Minibinder mutations against a Mucor chromo shadow domain protein

The chemical problem at this site is to cover exposed hydrophobic side chains while accommodating the charged ones among them. The target, a chromo shadow domain-containing protein from Mucor circinelloides f. lusitanicus, presents a helix and a C-terminal tail in which isoleucine, tyrosine, leucine and phenylalanine mix with glutamates and arginine. The structures here are computed rather than measured, so every effect on binding is a prediction.

Target sequence: MKKNMEHIPDYMVKLGYQFPTHWPNKKTEWDVDVKKVCVQASPIDAKVRFTYLEWNNGEKTIHSMKEAHEMIPEKLIHYYEERLQFV

Starting minibinder, 91 residues: MSELEKAFAELQKAAEEAVKNNPELKEFVAELEEDEETGEITLTLTARYVDSDEEQELIIQITSREVLVRAIRRLAAAIRRGAVLGREKSQ

In silico complex, binder last:
């Protein structure tokens, strides 16, 4: 857990993304308070992915894919859908 | 068929129709792979355009089959409405 920093792209660290130590674990708080979602593969292992959240209060946190799928599946699905472009 | 198989077939069909309906699009393929040990399922969408050798990819790795089915159906619906993978080279 503490050694996951090698999997985080440098530019995400520079943007202020951090692994949370104390964070809400109620789904309703995530549904209301999460502003932006993205998913990034590790620069050292393409099979390792994390979810990067920006919250309405400006905080930026890193979460496992499992946690993100449990807490905000609709926002993740929307993120994947947004990767498509209409012509 | 399971719900996942049904949803994936819908996505494959949508991608095939997109190639037929979009003269710019050379290839648009959906693939599923399951890791037998972890149970993780990887969905890969791949697009190639007629005027480029580069592939565009969207890779989705999900451990919840329910969430994956919902994602696949949303993607299929968007593709049926005319969405395709963009031409940007990186994510």

The binder meets the site with its third strand, its second helix and the loop after that helix. Each mutation is made in the parent, the best binder so far.

1. G to I at position 82 replaces a loop glycine that grazes target Q85, F86 and V87. The mutation is predicted to be neutral, and the parent stays. The isoleucine cannot be placed reliably, so its contacts offer no explanation.

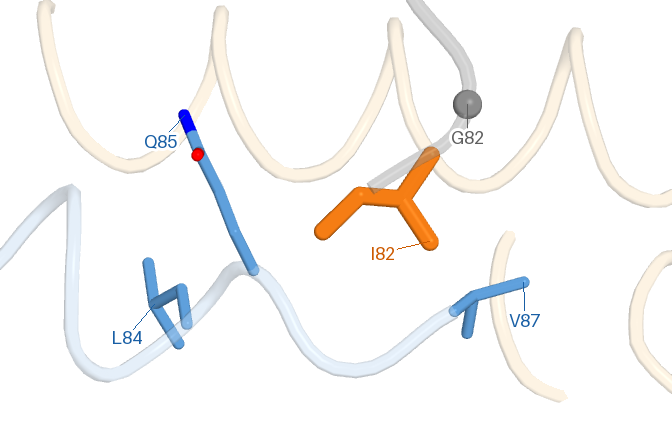
G to I at position 82, with the old side chain gray, the new one orange, and target L84, Q85 and V87 blue. Here and below, any dashes link polar atoms that lie close in one sampled model; the text follows the consensus of the predictions, so the two can differ.

2. G to K at position 86 changes a loop glycine in light contact with target R83 and Q85. The mutant ranks far better and becomes the parent. The lysine lies along target E82 through Q85, hydrogen bonds to the backbone of E82, and pairs backbone to backbone with R83. These contacts probably anchor the loop well enough to outweigh the nearby positive charge of target R83.

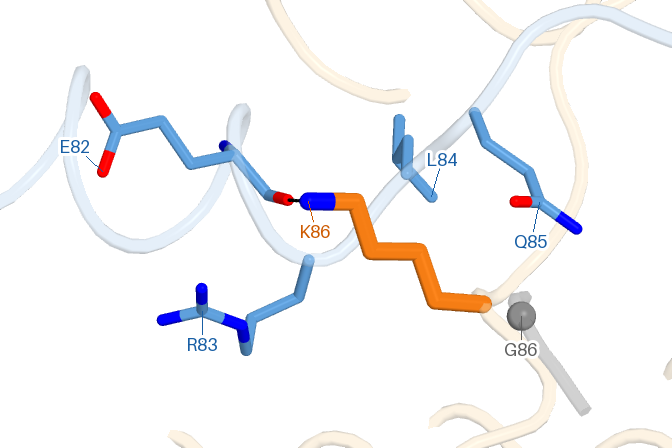
G to K at position 86, with target E82, R83, L84 and Q85.

3. K to Y at position 86 exchanges that lysine, with its contacts from target E82 to Q85, for an aromatic residue. By the model, this mutant is far less likely to bind, and lysine is kept. The tyrosine's placement is uncertain; a rigid ring may be unable to follow the target as a flexible chain does.

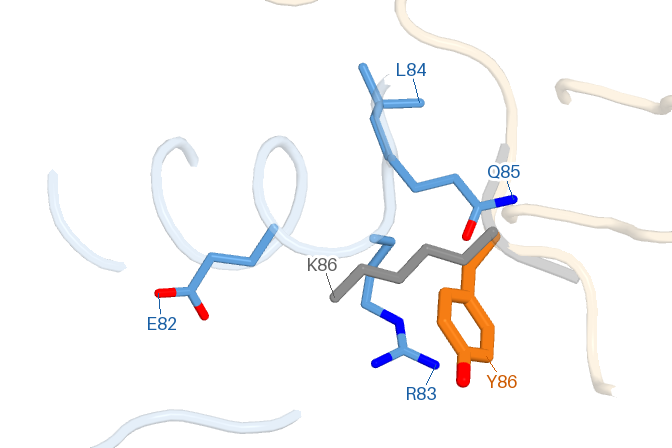
K to Y at position 86, with target E82, R83, L84 and Q85.

4. R to Y at position 70, in the second helix, replaces an arginine salt-bridged to target E74. It comes out far behind in the prediction and is dropped. Tyrosine hydrogen bonds to target E74 and rests against E74 and I77. The contacts alone do not explain so large a setback, though the broad ring may fit poorly between the helices.

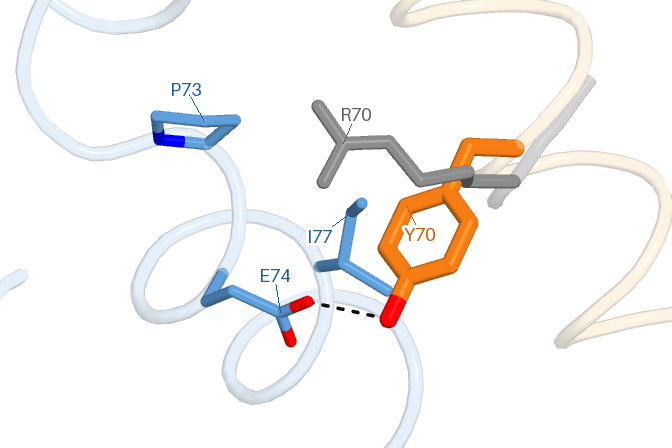
R to Y at position 70, with target P73, E74 and I77.

5. I to F at position 60 alters a third-strand residue that sits against target Y80. The mutant ranks far worse, so isoleucine stays. Phenylalanine still meets Y80, while binder K86 loses its packing against target E82. The larger side chain may shift how the binder is seated.

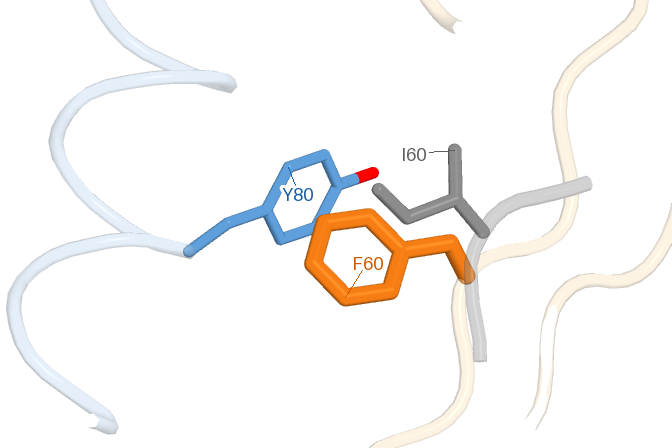
I to F at position 60, with target Y80.

6. I to V at position 59 shortens a third-strand residue touching target R49. The ranking is about the same, and the parent is retained. Valine also reaches R49, suggesting that the extra methyl group contributes little.

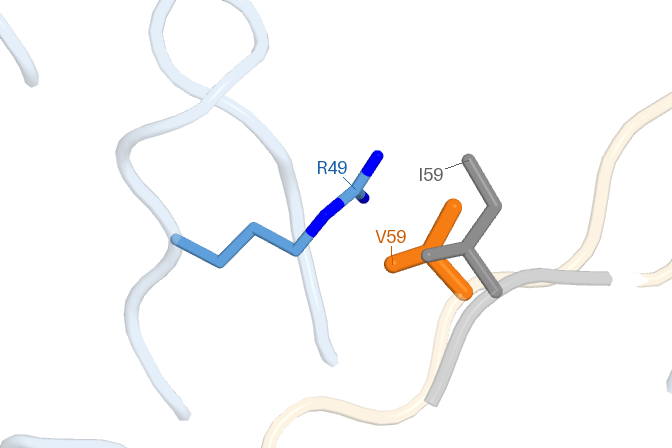
I to V at position 59, with target R49.

7. A to L at position 78 enlarges a second-helix residue that only brushes target L84 and F86. The mutation is predicted to be beneficial and is carried forward. Leucine nestles against target E81, L84 and F86, while binder R70 gains contact with target I77 and binder L75 with target Y80. It probably fills a hydrophobic gap that alanine leaves open.

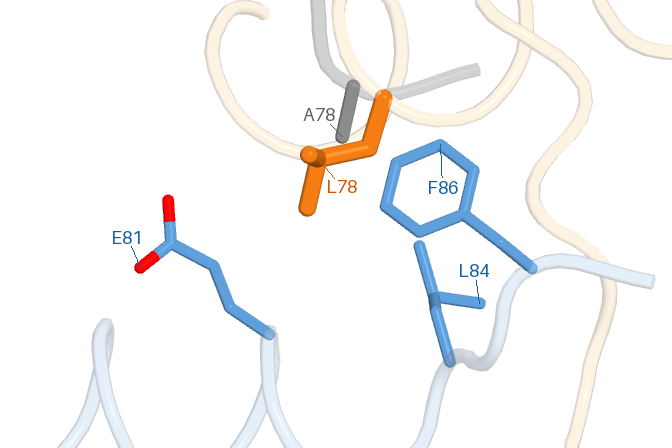
A to L at position 78, with target E81, L84 and F86.

8. L to E at position 75 puts an acid in place of a second-helix leucine touching target Y80, E81 and L84. The model makes binding far less likely, and the mutant is set aside. Glutamate has no dependable modeled position. Burying its charge among nonpolar groups, close to target E81, is a plausible cost.

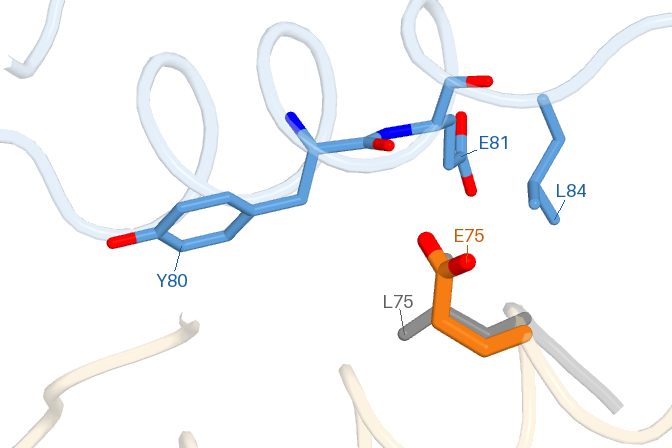
L to E at position 75, with target Y80, E81 and L84.

9. L to F at position 85 changes a loop residue resting on target L84. This mutant ranks worse and is not kept. Phenylalanine holds that contact, binder E57 gains a backbone hydrogen bond to target R83, and binder K86 regains packing with target E82. However, binder L75 parts from target Y80, so the ring may be accommodated at the expense of neighboring hydrophobic packing.

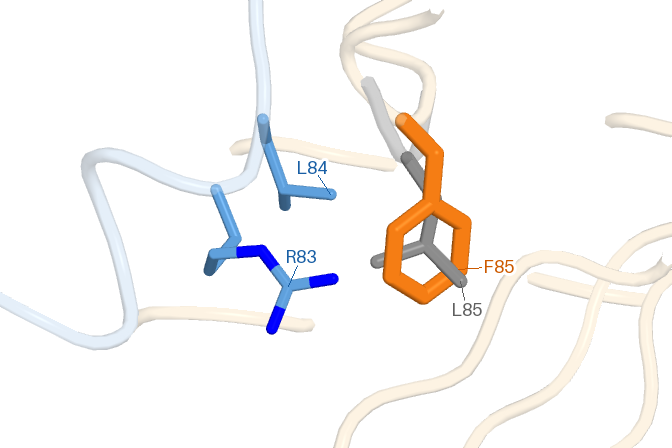
L to F at position 85, with target R83 and L84.

10. L to A at position 75 trims the leucine that meets target Y80, E81 and L84. The predicted effect is strongly deleterious, and leucine stays. Alanine scarcely reaches target L84; binder L58 also loses target Y80, and binder A83 loses target L84. A hollow in the hydrophobic cluster likely outweighs the contacts gained at its edge by binder E57 and K86.

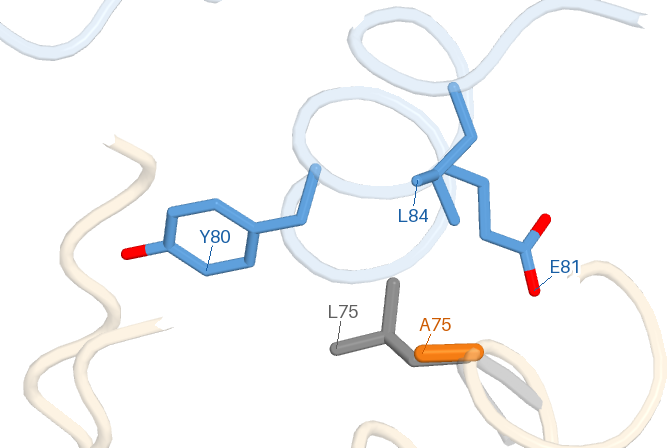
L to A at position 75, with target Y80, E81 and L84.

11. R to K at position 81 swaps a residue at the end of the second helix that leans on target F86. The prediction comes out level, leaving the parent in place. Lysine keeps the contact, presumably because either long side chain can lie against the ring.

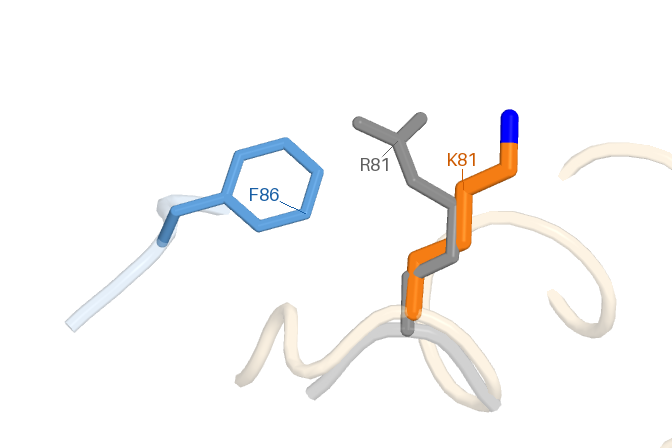
R to K at position 81, with target F86.

12. R to K at position 70 replaces the arginine that pairs with target E74 and touches I77. The change is predicted to be neutral and is not adopted. Lysine preserves both the salt bridge and the I77 contact, so it appears to be an adequate substitute.

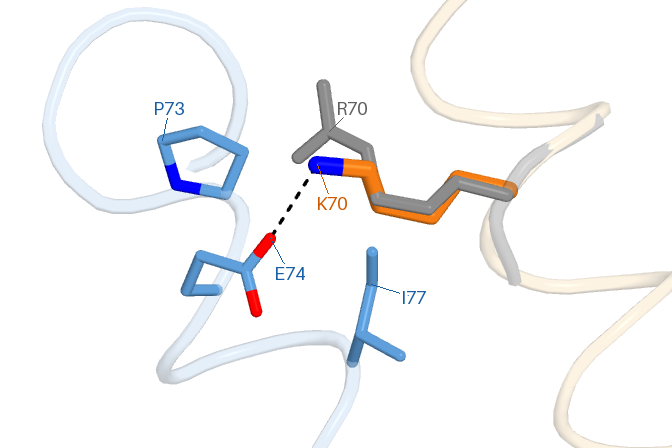
R to K at position 70, with target P73, E74 and I77.

13. I to E at position 60 introduces a charge where isoleucine contacts target Y80. The mutant falls behind in the prediction and is discarded. Glutamate still touches Y80, but binder L58 and L75 no longer do. A compact aliphatic residue here seems to help its neighbors gather around that ring.

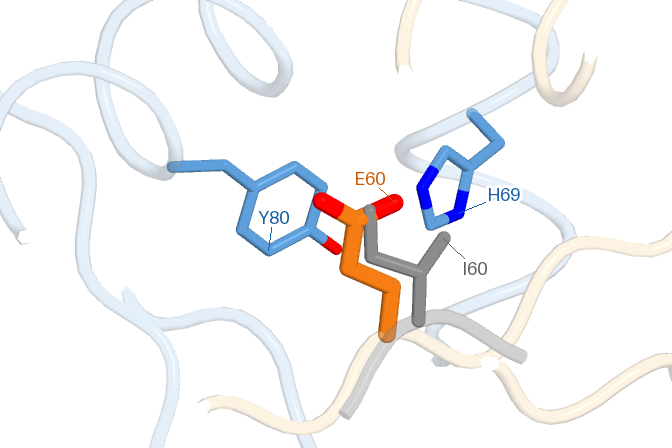
I to E at position 60, with target H69 and Y80.

14. I to T at position 62 places a smaller, polar residue where the third strand meets target H69. By the model, the mutant is more likely to bind, and it becomes the parent. Threonine keeps the contact and adds a hydrogen bond to H69. Binder V67 now reaches that histidine too, although binder L75 loses target Y80. The hydroxyl probably gives the polar imidazole a partner that isoleucine cannot supply.

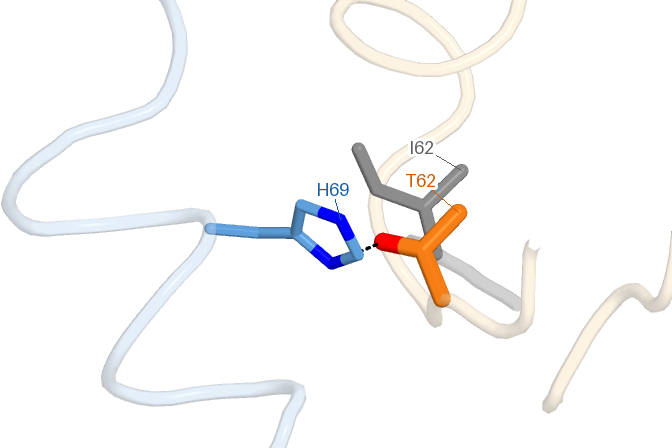
I to T at position 62, with target H69.

15. K to V at position 89 alters a loop residue near the binder's C terminus with no persistent target contact. It ranks level with the parent, which stays. Valine makes no lasting contact either, consistent with a position outside the interface.

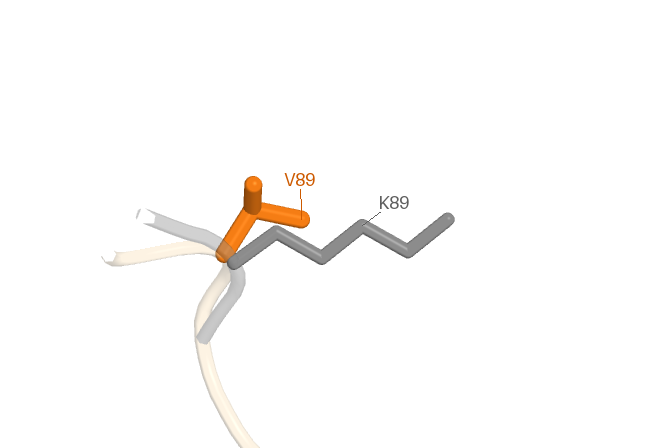
K to V at position 89, with no target residue near enough to draw.

16. L to I at position 75 moves the branch point of a side chain now touching target E81 and L84. The predicted effect is neutral, and leucine is retained. Isoleucine contacts only target L84, which gains binder I79 as a neighbor and loses binder L78. The cluster apparently adjusts to a hydrophobic residue of equal size.

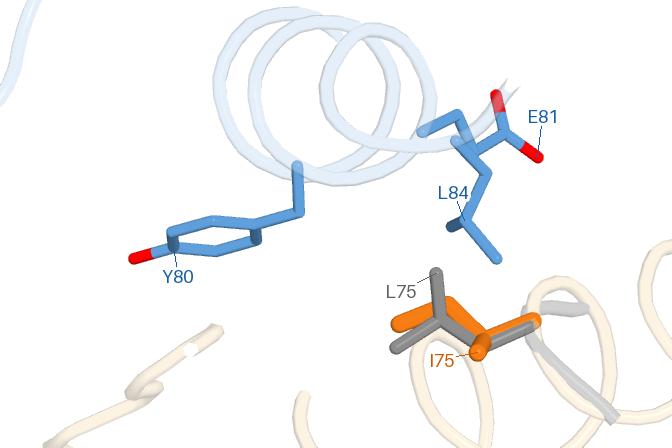
L to I at position 75, with target Y80, E81 and L84.

17. R to A at position 70 removes the side chain that bridges to target E74 and lies against I77. The model finds binding about equally likely, and the parent is unchanged. Alanine only skims I77. The salt bridge thus seems dispensable, which suggests that tyrosine's penalty here comes from its shape more than from the lost charge.

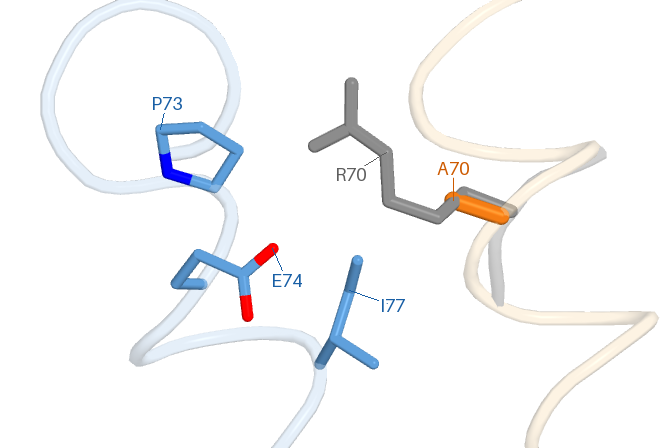
R to A at position 70, with target P73, E74 and I77.

18. E to A at position 10 removes a first-helix charge that has no regular contact with the target. The mutant comes out even in the prediction and is not carried forward. Alanine is likewise away from the site, the likely reason for the lack of effect.

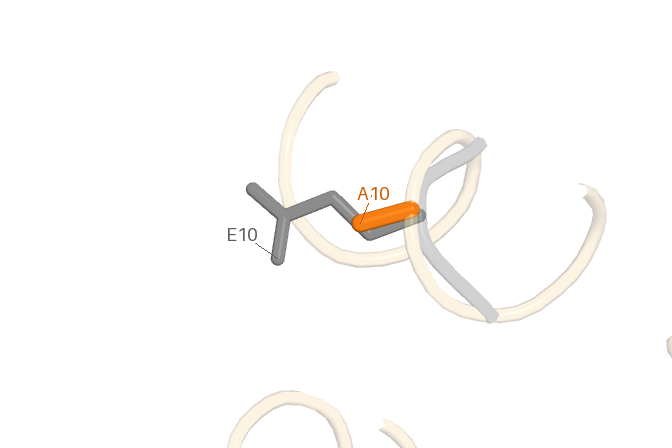
E to A at position 10, with no target residue near enough to draw.

19. R to K at position 87 changes a loop residue in marginal contact with target Q85. The ranking hardly moves, and the parent stands. Lysine makes the same faint contact, so the choice between these basic residues seems unimportant.

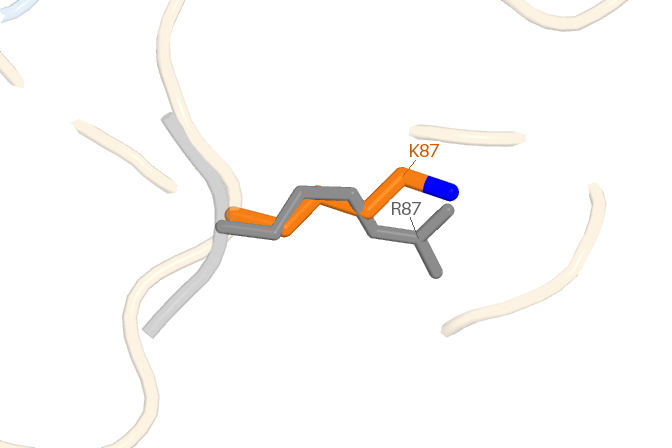
R to K at position 87, with no target residue near enough to draw.

The best design combines G to K at position 86, A to L at position 78 and I to T at position 62. It ranks far better than the start, and its interface is predicted with confidence.

Final sequence: MSELEKAFAELQKAAEEAVKNNPELKEFVAELEEDEETGEITLTLTARYVDSDEEQELIIQTTSREVLVRAIRRLAALIRRGAVLKREKSQ

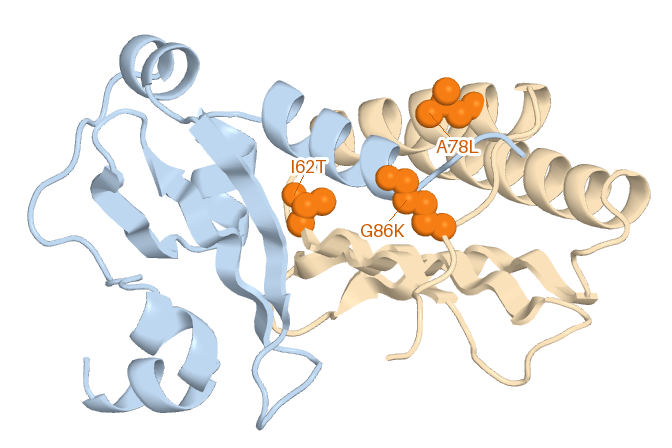
The final complex, with the target pale blue, the binder pale orange and the side chains that differ from the start as orange spheres.

The predictions favor a binder that covers target Y80, L84 and F86 with aliphatic side chains: isoleucine at binder position 60, leucine or isoleucine at 75, and leucine at 78 and 85. Around this patch they favor hydrogen bonds, with threonine at 62 facing target H69 and lysine at 86 engaging the backbone of target E82 and R83. Binder V84 also pairs with the backbone of target Q85, and binder R74 forms salt bridges with target E74 and E81, though neither is tested by mutation. Binder position 70 accepts arginine, lysine or alanine. The model disfavors the aromatic replacements tried at binder positions 60, 70, 85 and 86, glutamate at 60 or 75, and a side chain as small as alanine at 75.